Client: What is the target, and where does the binder sit on it?

Consultant: It is an SH3 domain-containing protein from Thermomonosporaceae. The binder, a nanobody, is modelled against a patch of strands and loops that mixes hydrophobic and charged side chains. Nothing here is measured: the structures and outcomes are all computed predictions.

Client: The target sequence is: MKTLYKAAIAVMAGVMGTGTVAVPAAFADAGPAGVPVAVPAVNAYAKGLVTSHHRLAIRARPTTHSRVLGHLHPGQIVDIKCWARGQSVHGDRTWYRLGISTPEWVAGRYIRIIKGRVHHC

The starting nanobody is: QWQLVESGGGLVQAGGSLRLSCTASGFTVSDVDVGWYRQTAGNEREWVAFILNWGGTRYADSVKGRFTISRDNAKNTVYLQMNSLKPEDTAVYYCAANDHSGPGGEPYWGQGTPVTVSS

Here is the predicted structure of the unmutated complex.
Amino acid sequence: MKTLYKAAIAVMAGVMGTGTVAVPAAFADAGPAGVPVAVPAVNAYAKGLVTSHHRLAIRARPTTHSRVLGHLHPGQIVDIKCWARGQSVHGDRTWYRLGISTPEWVAGRYIRIIKGRVHHC
Amino acid sequence: QWQLVESGGGLVQAGGSLRLSCTASGFTVSDVDVGWYRQTAGNEREWVAFILNWGGTRYADSVKGRFTISRDNAKNTVYLQMNSLKPEDTAVYYCAANDHSGPGGEPYWGQGTPVTVSS
């Protein structure tokens, strides 16, 4: 049975042992390190792979009715800050906020996480 | 209910080849994105390859040209052909599937199949 870290979103089909709720790792301070070198946990952002056939619109809000701010390209790897629910795109209500200073969103339908964990915004 | 079962791992000498299999039940592999990840002790899982529901393939830079992901829809199975294996390819290999429905994009994971590449 898979270990789940706050991945209660996965439909765990099959021979279910009791799901154990995992804790997200990312938001605790480094404990007693004392001196955060403000290397802003550059590894705090997950990496997402763009999986669309065509370029993927970047949106001002998590909906296809908001202004297009630019595009990502198929196969591009980008930083993902967090996820939120938004408009359903082909059955997927997940929208990812990009790991940049301004809020920019892409439909989660076309993003696969390849490194790290994505938390709710 | 979704299950993924990996197989085909084992011991192989450097320069050799293995083919890993990931057989799915409870869903059709061509309806979702299926990927391979690998993990060494004490480290985060590392992405290796995806075969996307529309058929496109993607590879991590460390395996391009050596590994090939493919899909056999009749057997509901995804393969990872690993050629020119190196000792640094030693890891537990996991299959993962994404159905696009879960918040946050979390995949379903298999149990893993260990691969050891000796020099």

Numbering runs sequentially along each chain, with no antibody scheme. What does F50V do?

Consultant: Phe50, in the binder's CDR2, rests against target Leu49, Arg112 and Ile114. Valine is predicted to weaken binding greatly. The mutant cannot be placed reliably, perhaps because so short a side chain cannot cover the surface that the ring spans.

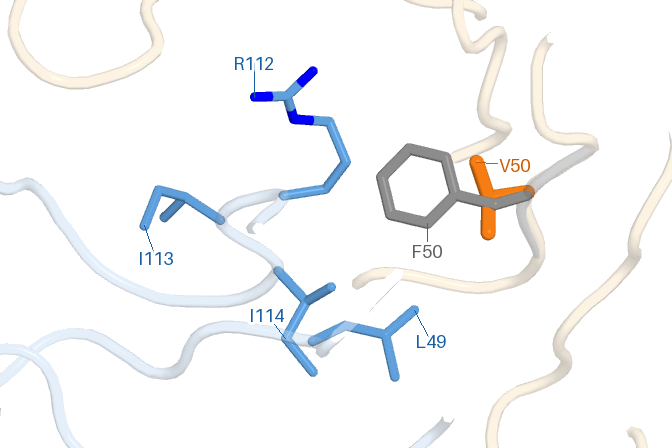
F50V overlaid on the earlier pose near target Leu49, Arg112 and Ile114, with the old side chain gray, the new one orange and target residues blue. In every panel, a dashed line is a polar contact in that particular model; some don't hold up in repeat predictions, and the text doesn't count them.

Client: What about N98H with G104P?

Consultant: Both are in CDR3. Asn98 leans on target Arg112, and the Gly104 backbone hydrogen-bonds to target Thr94 and Tyr96. The modelled interface improves, making this the running best. In a shifted pose, His98 still meets Arg112, while Pro104 lies against target Trp83 and Tyr96. Proline suits aromatic surfaces, though neither swap can take the credit alone.

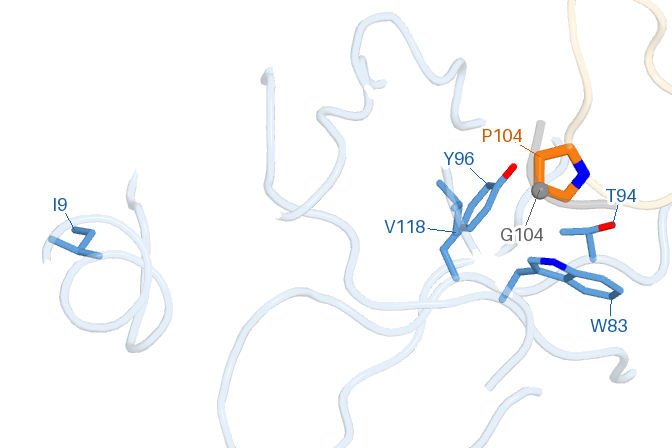
G104P with target Trp83, Thr94 and Tyr96.

Client: And N53E with H98G on top of that?

Consultant: Asn53 in CDR2 only grazes target Arg109, and His98 contacts target Arg112. The pair is predicted to be beneficial, and both are carried forward. The binder moves: Glu53 forms a salt bridge with Arg109, and the Gly98 backbone hydrogen-bonds to Arg112. Binder Asp33 gains packing against Arg112, while Phe50 loses target Leu49. The new charge pair plausibly helps, but its share is not isolated.

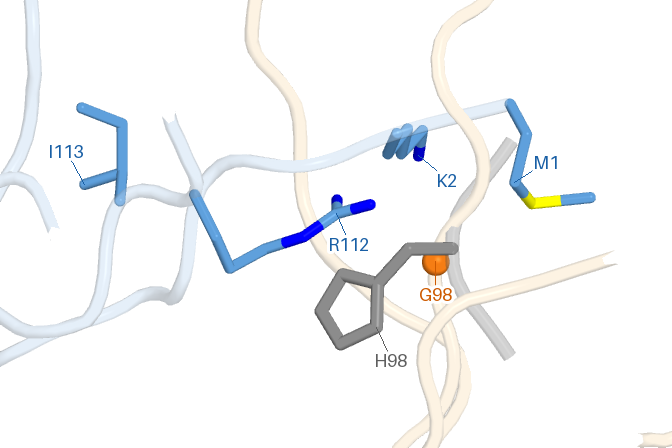
H98G with target Arg112 and Ile113.

Client: How does W54D fare?

Consultant: Trp54 in CDR2 hydrogen-bonds to the backbone of target Thr51 and lies against Ser52 and His53 in the same loop. This mutant is expected to be a much weaker binder. Asp54 touches and hydrogen-bonds to His53, but the pose changes, and binder Arg58 trades packing on target Pro74 and Gly75 for a bond to the Thr51 backbone. A small acid probably cannot replace the broad indole.

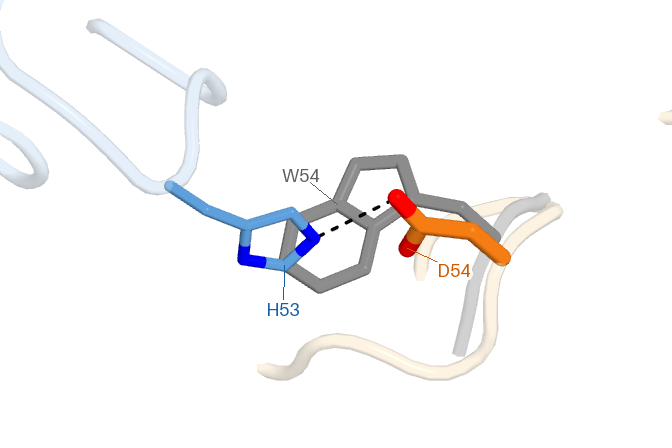
W54D beside target His53, with the old binder overlaid on the new pose.

Client: What happens with E53Y?

Consultant: Binder Glu53 pairs with target Arg109. With tyrosine, the modelled interaction gets weaker. The ring merely brushes target Thr51, Arg109 and Tyr110. As the binder shifts, its Tyr37 gains a hydrogen bond to the target's Ile113 backbone, but its Arg58 and Glu106 lose contacts. Negative charge seems more useful here than bulk.

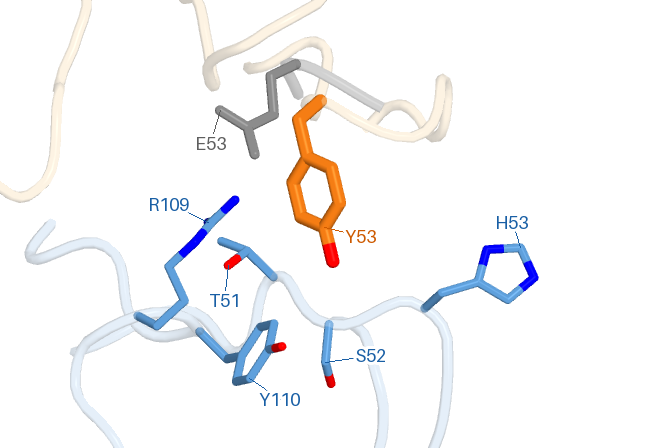
E53Y with target Thr51, Arg109 and Tyr110.

Client: And E106R?

Consultant: Glu106 in CDR3 packs and forms a salt bridge with target Lys6, and its backbone bonds to that of target Leu4. The swap is predicted to be strongly deleterious. Arg106 hardly reaches target Arg117, and in the altered pose binder Arg58 lets go of target Val50 and Pro74. Reversing the charge likely turns attraction into repulsion.

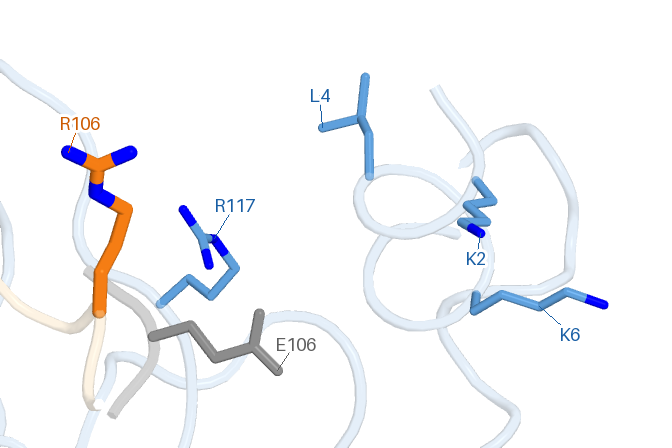
E106R with target Leu4, Lys6 and Arg117.

Client: What about L52V together with S101G?

Consultant: Leu52 in CDR2 sits against target Thr51, and Ser101 in CDR3 just skims target Met1. The modelled interface deteriorates sharply, leaving no dependable pose. Valine may fall short of Thr51, or glycine may loosen the loop; the two effects cannot be separated.

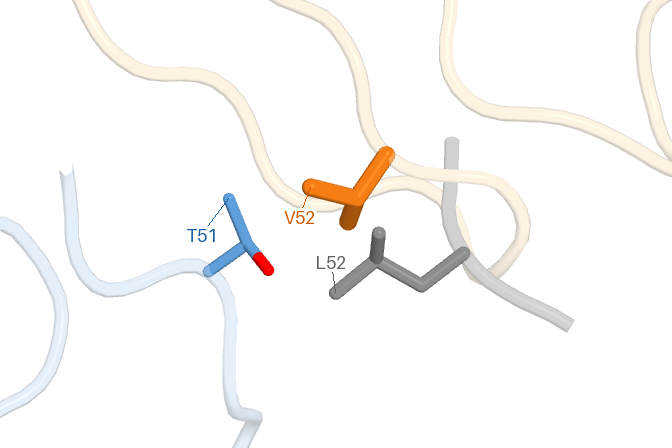
L52V beside target Thr51.

Client: What does E106Q do?

Consultant: It replaces the same binder glutamate that contacts target Leu4 and Lys6. This is predicted to weaken binding, though less than arginine does. The pose moves and Gln106 finds no lasting partner. Since glutamine has nearly the same shape, the order of acidic over neutral over basic suggests that charge matters here.

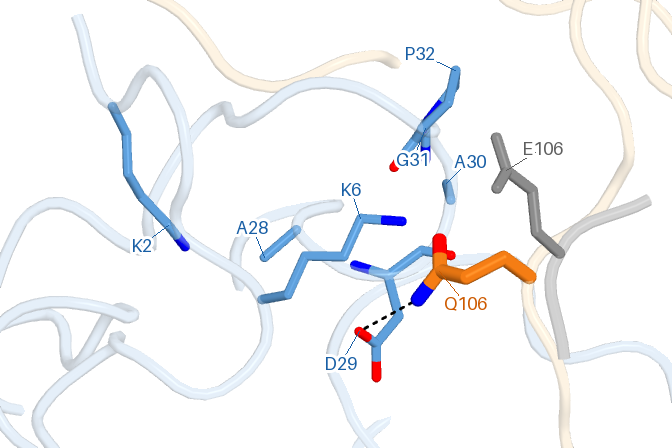
E106Q with target residues including Lys2 and Lys6.

Client: And D33A with Y108W?

Consultant: Asp33 in CDR1 packs and forms a salt bridge with target Arg112, while Tyr108 in CDR3 touches target Met1. The mutant is expected to be a far weaker binder, and its position is uncertain. Removing a charge partner of Arg112 is a plausible cause, but the larger ring at 108 could also contribute.

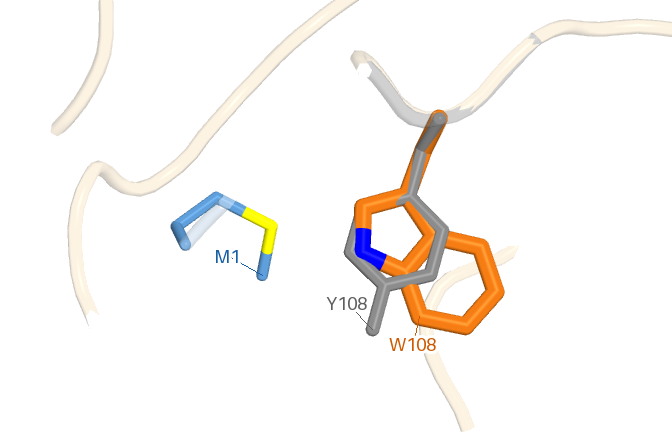
Y108W beside target Met1, overlaid on the earlier pose.

Client: How about G105P?

Consultant: Gly105 in CDR3 makes only glancing contact with target Thr3, Leu4 and Tyr5. Proline is predicted to strengthen binding and joins the running best. Pro105 itself only brushes target Asp92, Thr94, Tyr96 and Arg112. However, the binder resettles: its Pro103 gains target Arg85 and Thr94, and its framework Glu44 packs against target Lys115, although Pro104 leaves Tyr96. Proline may act by stiffening the loop in a useful shape.

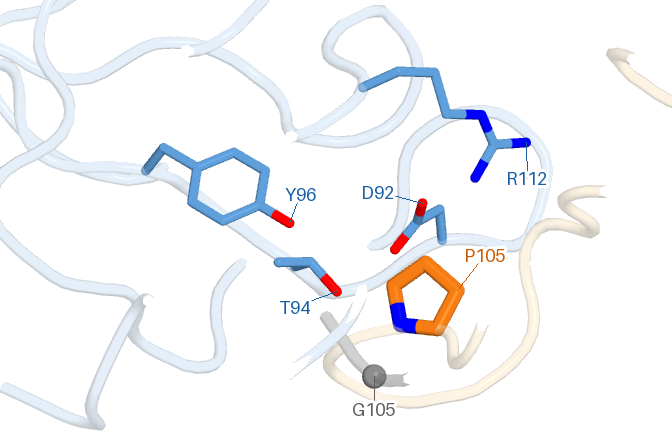
G105P with target Asp92, Thr94, Tyr96 and Arg112, the old binder overlaid on the new pose.

Client: What happens with H100S?

Consultant: His100 in CDR3 lies against target Asp92 and Arg109 and hydrogen-bonds to Arg109 and Arg112. The modelled interaction gets much weaker, and no trustworthy pose emerges. Serine can hydrogen-bond too, but is probably too short to span these partners.

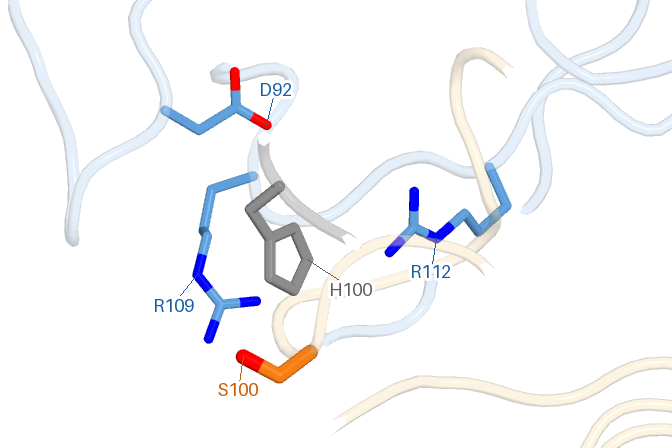
H100S overlaid on the earlier pose, with target Asp92, Arg109 and Arg112.

Client: And L52M?

Consultant: Binder Leu52 rests on target Thr51. Methionine is predicted to be deleterious. It keeps that contact, but the pose shifts, binder Asp33 loses its packing against target Arg112, and binder Glu44 parts from target Lys115. Leucine's particular shape may seat CDR2 better, though the local contacts do not explain the difference.

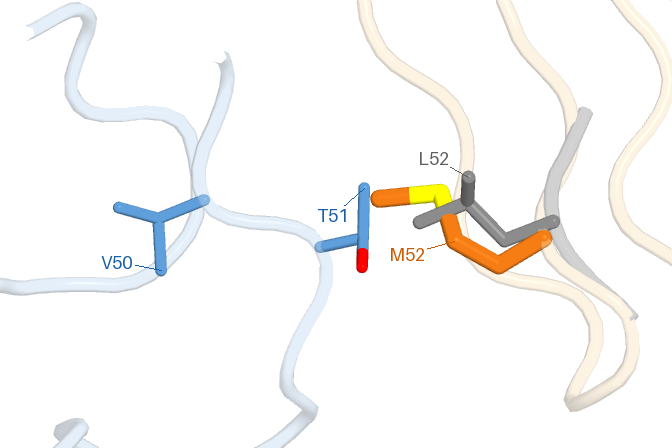
L52M with target Val50 and Thr51.

Client: What does G98Q do?

Consultant: Binder Gly98 holds target Arg112 through a backbone hydrogen bond. With glutamine the modelled interaction gets stronger, and this becomes the running best. In an adjusted pose, Gln98 keeps the bond and also packs against Arg112. That added contact is the likely benefit.

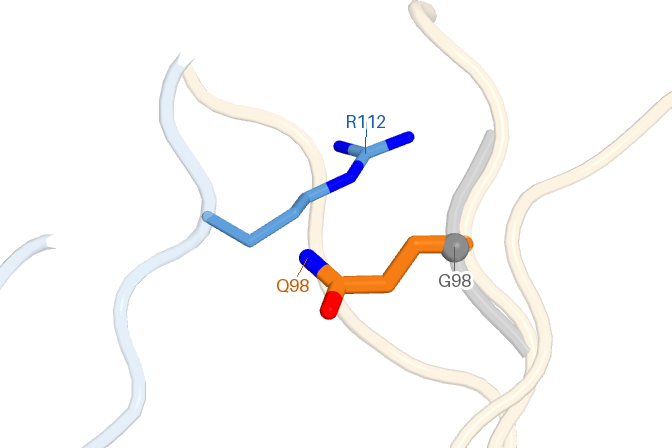
G98Q beside target Arg112, with the old binder overlaid on the new pose.

Client: How does D31Q fare?

Consultant: Asp31 in CDR1 has no consistent contact with the target. The swap is predicted to be neutral and is not kept. Gln31 finds no partner either, which probably explains the indifference, although binder Glu44 loses its hold on target Lys115.

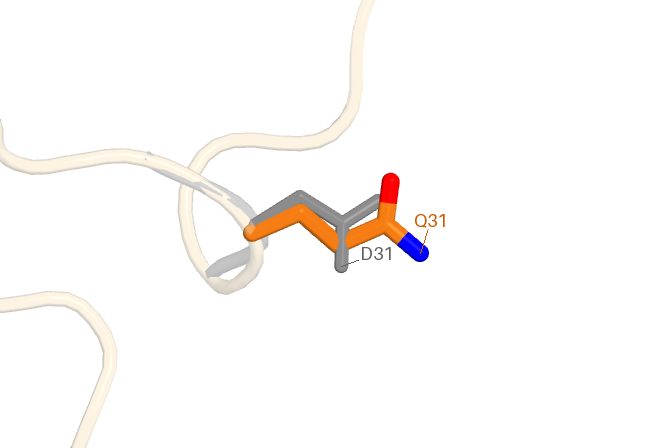
D31Q, with the old binder overlaid on the new pose and no target residue close enough to draw.

Client: What about F50D with Q98D?

Consultant: Binder Phe50 now touches target Leu49 and Arg112, and binder Gln98 also engages Arg112. Together the swaps are predicted to weaken binding severely, with no reliable placement. Acids near an arginine might seem attractive, but lost packing or crowded negative charge could outweigh that. Neither swap can be blamed alone.

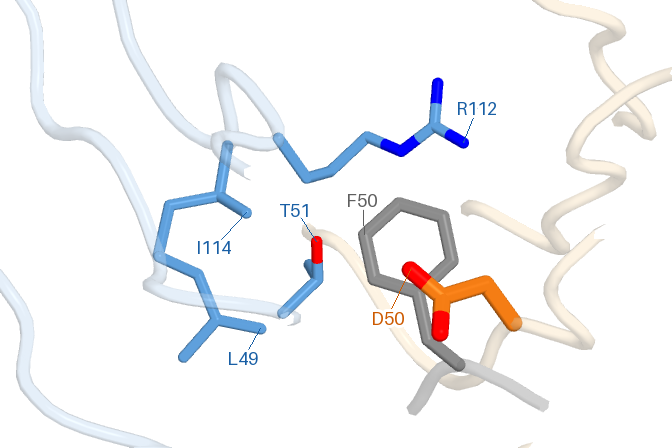
F50D with target Leu49, Thr51, Arg112 and Ile114.

Client: And F50E by itself?

Consultant: Again the binder gives up the ring lying against target Leu49 and Arg112. The modelled interface deteriorates greatly. Glu50 does pack and form a salt bridge with Arg112, but the pose changes, binder Asp33 loses its own bridge there, and binder Arg58 loses its bond to the target's Val50 backbone. One bridge apparently displaces another while hydrophobic contact is lost. Taken with valine, this suggests the position needs a large nonpolar side chain.

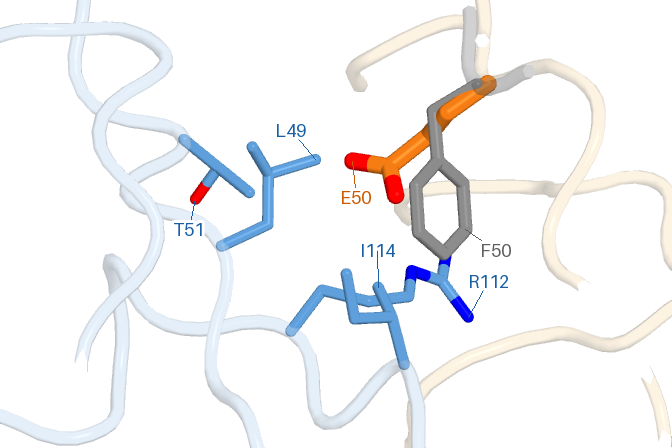
F50E with target Leu49, Thr51, Arg112 and Ile114.

Client: What happens with P103Q?

Consultant: Pro103 in CDR3 nestles among target Trp83, Arg85, Arg93 and Thr94. The mutant is expected to be a weaker binder. Gln103 retains only Trp83 and Arg85. As the pose moves, binder Pro104 regains target Tyr96, but His100 loses a hydrogen bond to target Asp92. The compact proline probably both fits this surface and steadies the loop.

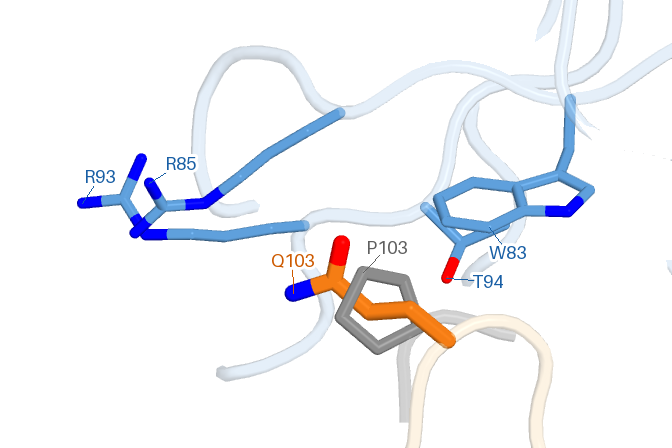
P103Q with target Trp83, Arg85, Arg93 and Thr94.

Client: And F27L with V32P?

Consultant: Neither Phe27 nor Val32, both in CDR1, keeps in regular contact with the target. The pair is predicted to be highly deleterious. The new residues have no steady partners either, yet the binder shifts. Its Arg58 loses the bond to target Val50, and its Gln98 and Asp99 lose backbone bonds to target Arg112. Either swap may disturb the loop's internal support, an indirect effect that the contacts cannot confirm.

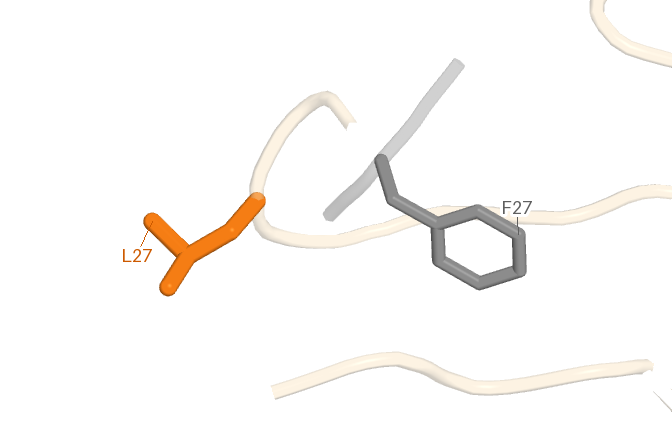
F27L, with the old binder overlaid on the new pose and no target residue close enough to draw.

Client: Which design comes out best overall?

Consultant: The one carrying N53E, N98Q, G104P and G105P relative to the start. It is expected to be a much stronger binder, and its interface is modelled with confidence. Its sequence is: QWQLVESGGGLVQAGGSLRLSCTASGFTVSDVDVGWYRQTAGNEREWVAFILEWGGTRYADSVKGRFTISRDNAKNTVYLQMNSLKPEDTAVYYCAAQDHSGPPPEPYWGQGTPVTVSS

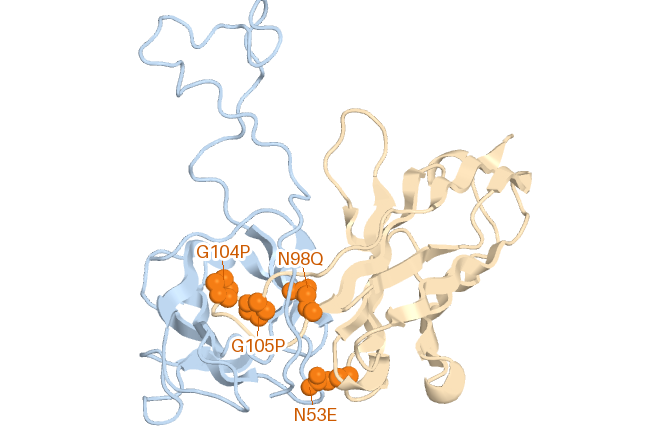
The whole final complex, with the target pale blue, the binder pale orange and side chains that differ from the start as orange spheres.

Client: So what does this target want from a binder?

Consultant: The predictions favor well-placed acids facing its basic residues. Binder Asp33 pairs with target Arg112, Glu53 with Arg109, and Glu106 with Lys6 or, in the final pose, Arg117. Binder Glu44 also pairs with target Lys115, though that bridge can disappear with little predicted effect.

They also favor large nonpolar side chains in CDR2: Phe50 over target Leu49 and Arg112, Leu52 on target Thr51, and Trp54 along target Ser52 and His53. Binder Arg58 bonds to the neighboring target backbone and loses contacts in several mutants predicted to be weaker, but it is never swapped itself.

In CDR3, the preference is for glutamine over glycine at 98, against target Arg112, and for histidine at 100, reaching target Asp92 and Arg109. Prolines at 103 to 105 appear to shape the loop, with the first two lying against target Trp83.

The predictions argue against shrinking binder Phe50 or His100, putting acids at 50 or 54, exchanging Leu52 or Pro103 for flexible chains, and removing the negative charge at 53 or 106. They also suggest care with CDR1 residues that may support the loop without touching the target. Negative charge appears useful where it meets a basic partner without sacrificing aromatic packing.